# A minibinder against an archaeal UPF0175 family protein

The binder covered a surface near the C-terminus of its target, an archaeal UPF0175 family protein. There, two helical stretches and their connecting loop presented leucines, a valine, a tryptophan and a tyrosine, interspersed with charged side chains.

Target sequence: MGKTITTRLPDEMVEEIKKIAEIEKLDKSSVVRRLLDKAIPSWKLEYALKLYQNKEISIGKAAELSSLSIWEFLDQLSLKKIPLNYDLEDLKLDLEKVKEL

Starting binder, 83 residues: SFIMEILKEAATVISEVLEKVEDEEAIWQIAILFLKMKLAVEEPEEEAKRRMRKLLEQFRELVKDQGLDTSKVEDIIEKLDAN

Computed backbone of the complex, before any changes:
């Protein structure tokens, strides 16, 4: 089940939603839900990437915010060419720690 | 554990490669690969082995693309395959 959110949309946007509803043979409410189902994950990823790039959160928190595994989040950093908050000195220290285990 | 030993060997080779690599993008990719190797060892042994192997293959290709000797990476992959 769900809860109601009410908003006023520009006429042009309502007309586009009607067109999508006709094409997909869905009611307007279903179209809105499907569009939001796609948009919300995209927004969460962009938000997490922004905070991570600004050094406001850890990679673990960024993965959590975007609903991705840390593995998937690292792939997003690589794909978008966003630098790690993990410099060469950090890497060298971690390498030494692992060799000593 | 066996996979932890593989991680240690990989870390040693990564350290050696980093002394020879100046390409900033390559260094960044090495850092990502190492972080993924650390995540992989936390998985159950079968999954850890599978992920580690793919990561080592990616590392081998990176080393090859940098014009460096891949034999030490290949040795680690062979050790992984033998167990």
């Amino acid at each position: 089940m769900g809860k109601t959110i009410t908003t006023r949309l520009p006429d042009e946007m309502v007309e586009e939603i009607k067109k999508i509803a006709e094409i997909e043979k869905l009611d307007k409410s279903s179209v809105v839900r499907r569009l939001l189902d796609k948009a919300i994950p995209s927004w969460k990823l962009e938000y997490a990437l922004k905070l991570y790039q600004n050094k406001e959160i850890s990679i673990g928190k960024a993965a959590e915010l975007s609903s991705l595994s840390i593995w998937e989040f690292l792939d997003q950093l690589s794909l978008k060419k966003i630098p790690l908050n993990y410099d060469l000195e950090d890497l060298k220290l971690d390498l030494e720690k692992v060799k000593e285990l | 554990s066996f996979i932890m030993e593989i991680l240690k060997e990989a870390a040693t080779v990564i350290s050696e490669v980093l002394e020879k690599v100046e390409d900033e993008e390559a260094i960044w990719q090495i850092a990502i690969l190492f972080l993924k190797m650390k995540l992989a060892v936390e998985e159950p042994e079968e999954e850890a082995k599978r992920r580690m192997r793919k990561l080592l293959e990616q590392f081998r290709e990176l080393v090859k693309d940098q014009g460096l000797d891949t034999s030490k990476v290949e040795d680690i992959i062979e050790k992984l395959d033998a167990n």

The binder's first helix lay along target Leu88 to Leu101, its second reached from target Ile70 across the loop to Val98, and its third rested against target Trp71.

Every structure here was predicted, and every verdict on binding was computed from those models rather than measured. Each trial changed the incumbent, the best binder so far, and was compared with it. Residues belong to the binder unless assigned to the target.

## Trial 1: p.Lys38Tyr

The change p.Lys38Tyr, in helix 2, was predicted to impair binding. Lys38 had formed a salt bridge with target Asp94, whereas tyrosine lay against target Val98. A neutral ring's hydrophobic contact probably could not repay the loss of the charge pair.

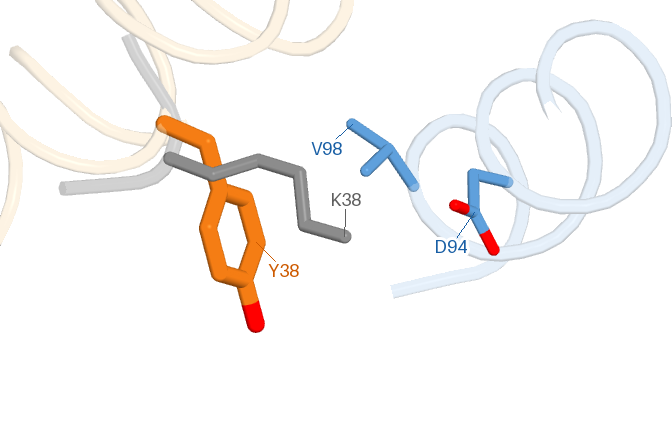
The p.Lys38Tyr site, with the old side chain in gray, the new one in orange, and target Asp94 and Val98 in blue. Each close-up shows one of several predicted models, with close polar atoms joined by dashes; some don't hold up in repeat predictions, and the text doesn't count them.

## Trial 2: p.Lys8Phe

In helix 1, p.Lys8Phe impaired predicted binding. Lys8 had touched target Val98 and Leu101 and hydrogen-bonded to the latter's backbone. Phenylalanine met only target Lys99. Its ring cannot donate that hydrogen bond, which may have loosened the hold on the target's tail.

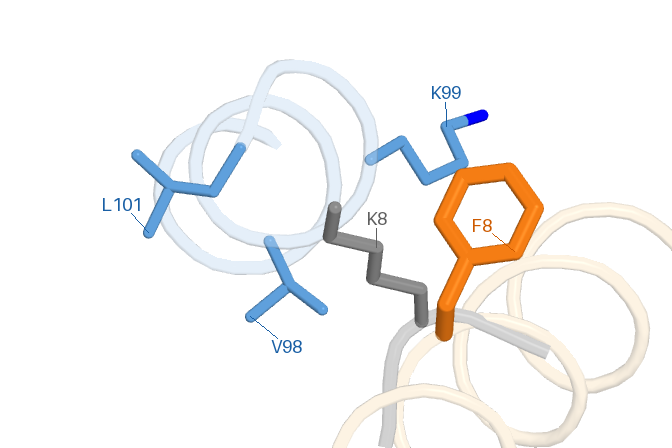
The change p.Lys8Phe beside target Val98, Lys99 and Leu101.

## Trial 3: p.Thr12Phe and p.Lys38Tyr

Together, p.Thr12Phe and p.Lys38Tyr were predicted to impair binding. In helix 1, Phe12 settled against target Lys99, which threonine had only grazed. Tyr38 again traded the bridge to target Asp94 for contact with Val98, and binder Leu35 lost target Leu74. The added ring apparently did not offset these losses.

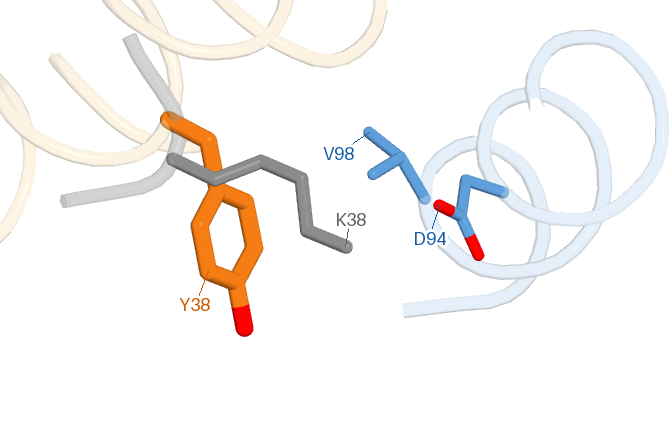
A view of p.Lys38Tyr with target Asp94 and Val98.

## Trial 4: p.Met4Trp and p.Phe34Ser

The pair p.Met4Trp and p.Phe34Ser was predicted to impair binding severely. Met4, in helix 1, had scarcely reached target Leu101, but Phe34, in helix 2, had nestled among target Leu91, Asp94, Leu95 and Val98. The variant could not be placed reliably on the target, so its contacts were unknown. Replacing a central ring with small, polar serine was the likelier cause, although neither change was tested alone.

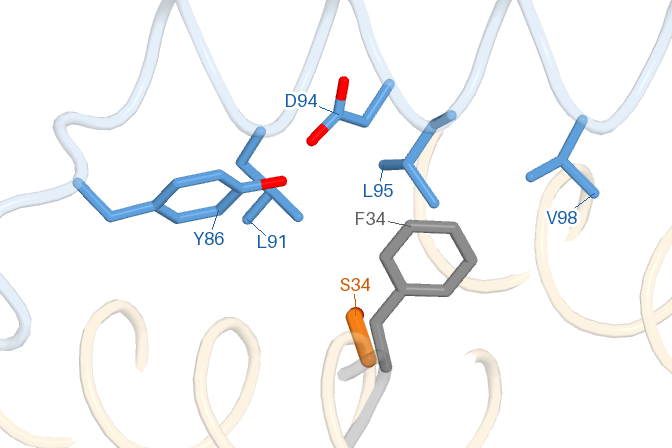
The p.Phe34Ser site among target Tyr86, Leu91, Asp94, Leu95 and Val98.

## Trial 5: p.Lys8Gly and p.Ile14Tyr

Two helix 1 changes, p.Lys8Gly and p.Ile14Tyr, impaired modelled binding. Glycine gave up the hold on target Leu101 and merely brushed Val98 and Lys99. Tyr14 kept isoleucine's contact with target Leu95, while binder Leu18 lost target Leu88. Glycine also tends to destabilize helices, but either change could have contributed.

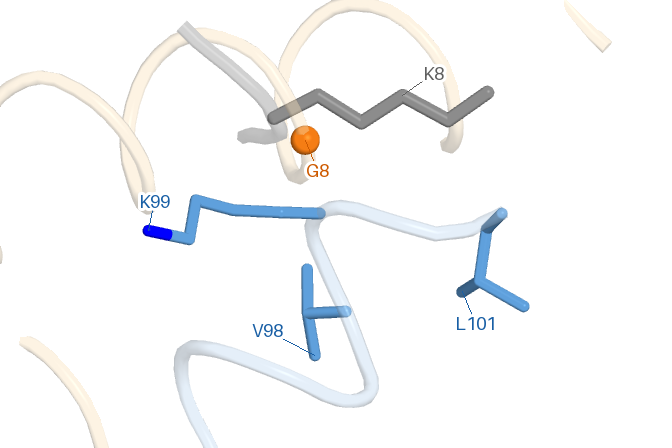
Target Val98, Lys99 and Leu101 around p.Lys8Gly.

## Trial 6: p.Lys8Thr and p.Leu18Thr

With p.Lys8Thr and p.Leu18Thr, both in helix 1, the prediction was impaired binding. Thr8 left target Leu101, hydrogen-bonding instead to the backbone of target Val98 and touching Lys99. Leu18 had covered target Leu88 and Leu91, but threonine hardly reached the latter. Elsewhere, Glu25 gained a salt bridge to target Lys81 and Gln29 a hydrogen bond to target Ser78, seemingly too little compensation.

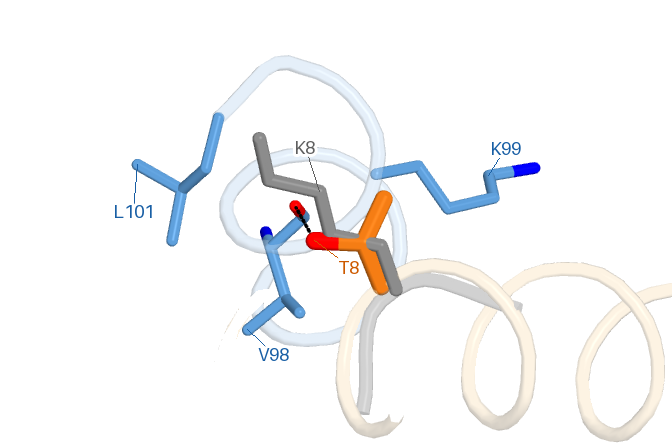
The change p.Lys8Thr near target Val98, Lys99 and Leu101.

## Trial 7: p.Ala31Lys

The change p.Ala31Lys, in helix 2, was predicted to improve binding. Alanine had touched only target Tyr86. Lysine extended along the target loop, contacting Leu84, Tyr86 and Asp87 and hydrogen-bonding to the Tyr86 backbone. A long hydrocarbon stem with a donor at its tip plausibly suited a loop offering both nonpolar surface and free backbone groups. This variant replaced the starting design as the incumbent.

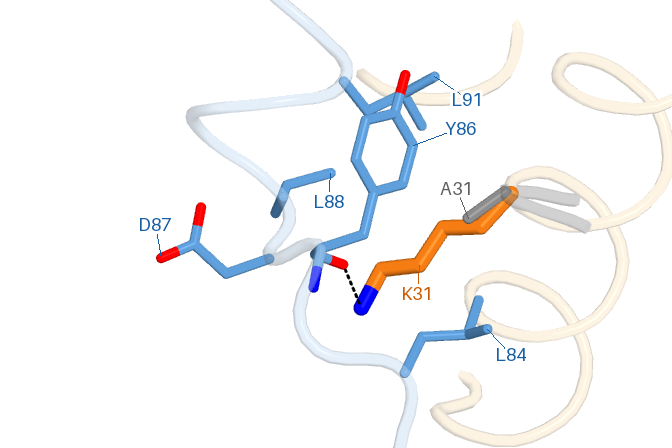
The p.Ala31Lys site with target Leu84, Tyr86, Asp87, Leu88 and Leu91.

## Trial 8: p.Lys8Met and p.Ile27Met

Adding p.Lys8Met and p.Ile27Met to the new incumbent impaired predicted binding. Met8 preserved contact with target Val98 and Leu101 but lacked the backbone hydrogen bond. Position 27, in helix 2, only skimmed target Leu88 with either side chain. The missing bond was a reasonable explanation, though the paired changes left it unproven.

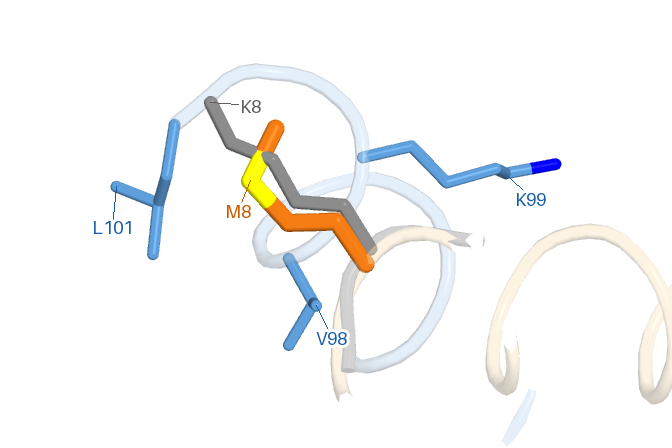
A view of p.Lys8Met with target Val98, Lys99 and Leu101.

## Trial 9: p.Lys36Arg

In helix 2, p.Lys36Arg was predicted to impair binding. Arginine retained the salt bridge with target Asp75 and the contact with Trp71, but no longer touched target Leu74. Binder Leu55 also lost target Trp71. Since charge was conserved, the broader guanidinium group may have fitted this spot less well than slender lysine.

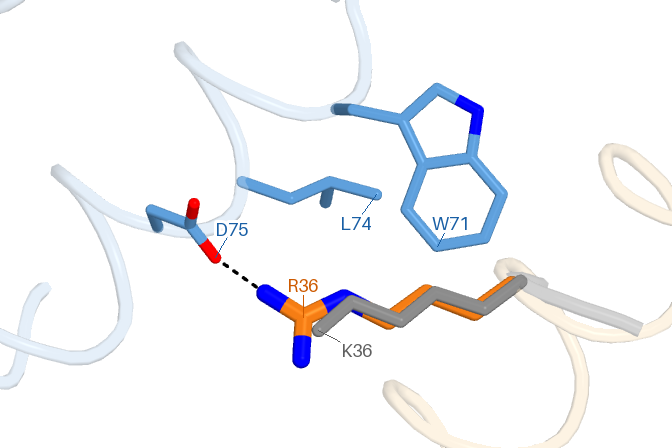
Target Trp71, Leu74 and Asp75 around p.Lys36Arg.

## Trial 10: p.Arg51Lys and p.Lys54Met

Two helix 3 changes, p.Arg51Lys and p.Lys54Met, improved modelled binding. Position 51 rested on target Trp71 before and after. Lys54 had made no consistent contact, whereas Met54 joined the residues around that tryptophan. Flexible, nonpolar methionine suits an indole ring and may explain the gain, but neither change was isolated. Both were carried forward alongside Lys31.

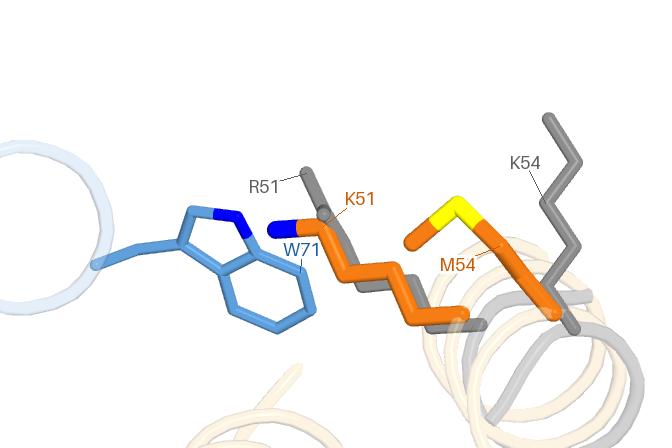
The changes p.Arg51Lys and p.Lys54Met beside target Trp71.

## Trial 11: p.Lys36Ala

For p.Lys36Ala, the prediction was greatly impaired binding. Alanine still touched target Trp71, but the bridge to target Asp75 disappeared, and neither position 36 nor Leu35 reached target Leu74. Arginine had kept the bridge at a smaller cost, suggesting that both charge and shape mattered here.

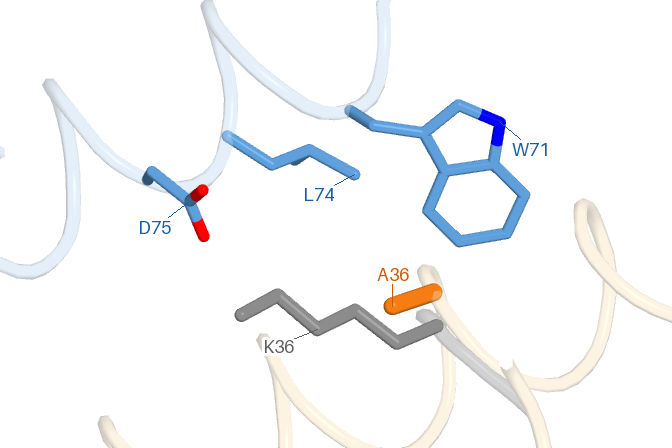
The p.Lys36Ala site with target Trp71, Leu74 and Asp75.

## Trial 12: p.Ala11Leu and p.Leu35Ala

Combining p.Ala11Leu in helix 1 with p.Leu35Ala in helix 2 was predicted to impair binding sharply. Leu11 reached target Leu95 as well as Val98, while Ala35 kept target Leu74 but lost Tyr86.

The effects spread. Lys31 lost target Leu84 and Phe34 lost target Val98, although Glu25 gained a salt bridge to target Lys81, and Trp28 touched that lysine and hydrogen-bonded to the backbone of target Ile82. Adding bulk on one helix and removing it from another may have shifted how the binder sat.

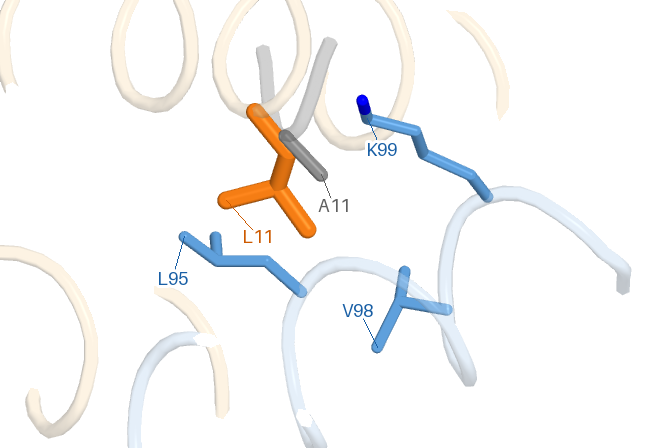
A view of p.Ala11Leu with target Leu95, Val98 and Lys99.

## Trial 13: p.Ala11Glu and p.Phe34Tyr

The changes p.Ala11Glu and p.Phe34Tyr strongly impaired predicted binding. Glu11 placed a charged side chain against nonpolar target Leu95 and Val98. Tyr34 held target Leu91 and Leu95 but lost Asp94 and Val98. Along helix 1, Leu7 left target Val98, and the hydrogen bonds from Lys8 to target Leu101 and from Ser15 to target Lys99 vanished. Larger, more polar groups probably disrupted this snug hydrophobic patch, with each change's share unresolved.

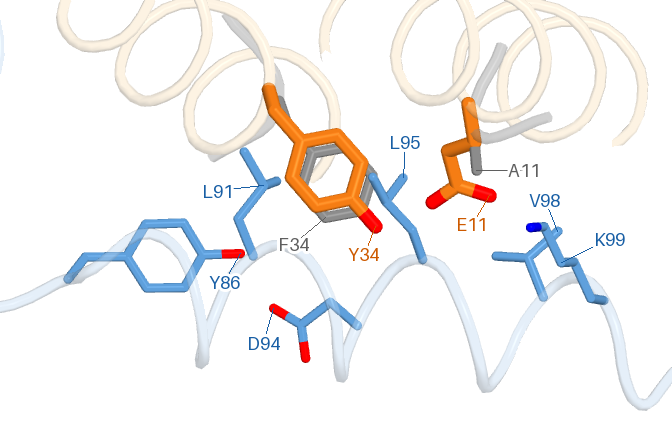
The changes p.Phe34Tyr and p.Ala11Glu among target Tyr86, Leu91, Asp94, Leu95, Val98 and Lys99.

## Trial 14: p.Leu18Glu and p.Leu39Phe

Pairing p.Leu18Glu with p.Leu39Phe was predicted to impair binding. Glu18 retained target Leu88 but lost Leu91. In helix 2, Phe39 retained target Ile70 but lost Trp71. A carboxylate beside leucines, a rigid ring replacing a branched chain, or both could have been responsible.

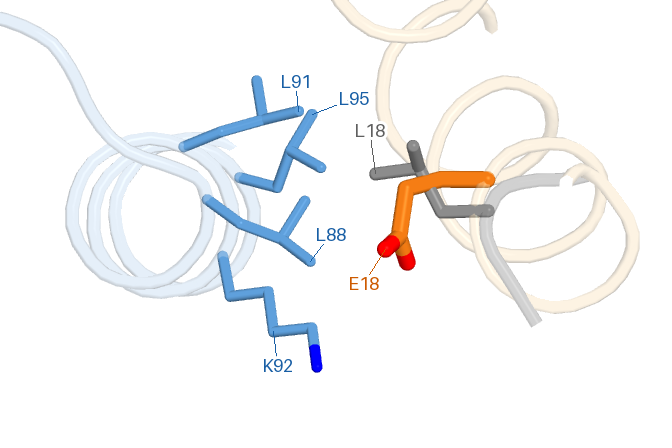
Target Leu88, Leu91, Lys92 and Leu95 around p.Leu18Glu.

## Trial 15: p.Ser15Asn and p.Leu35Met

With p.Ser15Asn and p.Leu35Met, predicted binding was essentially unchanged. In helix 1, Asn15 exchanged serine's hydrogen bond to target Lys99 for one to target Glu96 and also touched Leu95. Met35 contacted target Leu74 and Tyr86, as leucine had. These looked like even trades, and the incumbent stayed.

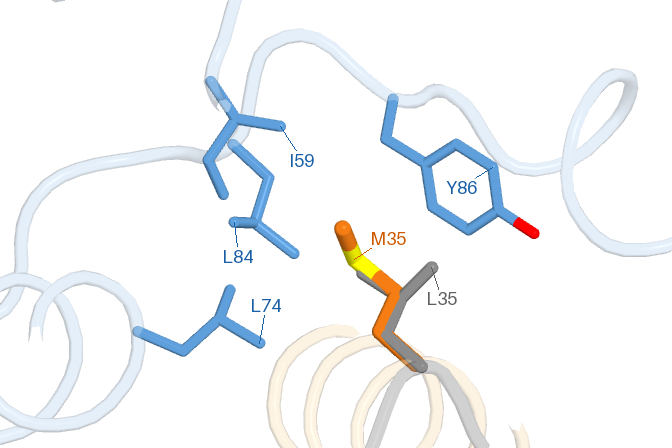
The p.Leu35Met site with target Ile59, Leu74, Leu84 and Tyr86.

## Trial 16: p.Lys8Arg and p.Trp28Tyr

Together, p.Lys8Arg and p.Trp28Tyr were predicted to improve binding. Arg8 preserved lysine's contacts, including the bond to the target Leu101 backbone, and added target Lys99. In the incumbent's helix 2, Trp28 had leaned on target Leu77 and Ser78. Tyr28 hydrogen-bonded to the backbones of target Leu77 and Ile82 and lay against target Ser78, Ile82, Pro83 and Leu84. Binder Gln29 gained a hydrogen bond to target Ser78.

Tyrosine's hydroxyl can both donate and accept hydrogen bonds, which may have suited the start of the loop, though either change could have supplied the gain. Both were kept.

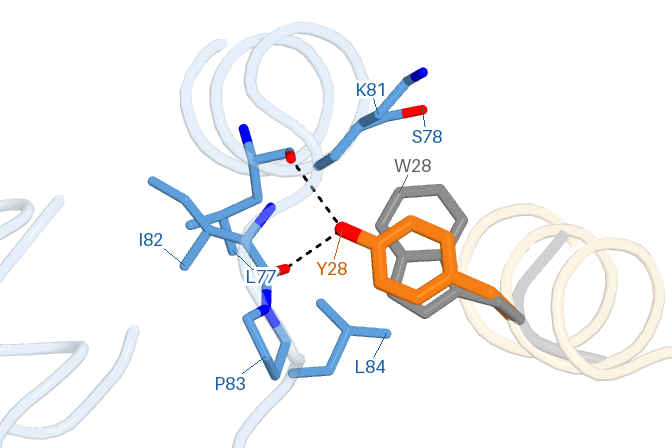
The change p.Trp28Tyr beside target Leu77, Ser78, Lys81, Ile82, Pro83 and Leu84.

## The resulting design

The best design carried p.Lys8Arg, p.Trp28Tyr, p.Ala31Lys, p.Arg51Lys and p.Lys54Met. Its predicted binding was far better than that of the start, and its interface was modelled with confidence.

Final sequence: SFIMEILREAATVISEVLEKVEDEEAIYQIKILFLKMKLAVEEPEEEAKRKMRMLLEQFRELVKDQGLDTSKVEDIIEKLDAN

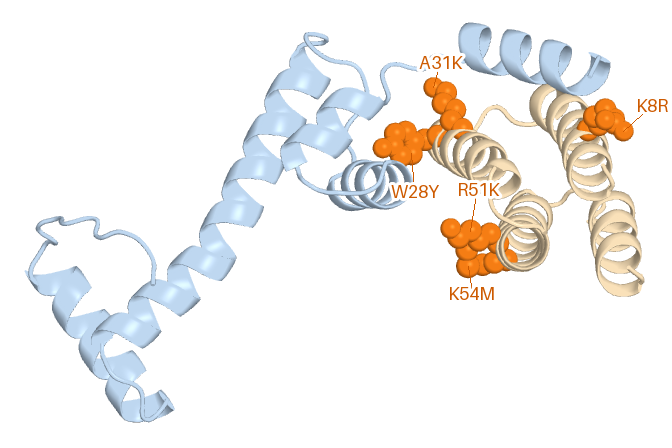
The whole final complex, with the target in pale blue, the binder in pale orange and side chains that differ from the start as orange spheres.

## What this target wants from a binder

The predictions favored a closely fitted hydrophobic center: Phe34, small Ala11, and aliphatic Leu7, Ile14 and Leu18 against target Leu88, Leu91, Leu95 and Val98. Leucine or methionine at position 35 spanned target Leu74 and Tyr86, while Leu39, Lys51, Met54 and Leu55 surrounded target Trp71.

Around that center, they favored lysines at 36 and 38 opposite target Asp75 and Asp94, and side chains that both packed and hydrogen-bonded to the target's backbone: Lys31, Tyr28, and arginine or lysine at 8.

They disfavored removing either salt bridge, substituting even arginine at 36, and placing short or nonpolar residues at 8. On the less direct evidence of paired changes, they also argued against bulk at 11, polar groups at 18 or 34, truncation at 35 and phenylalanine at 39.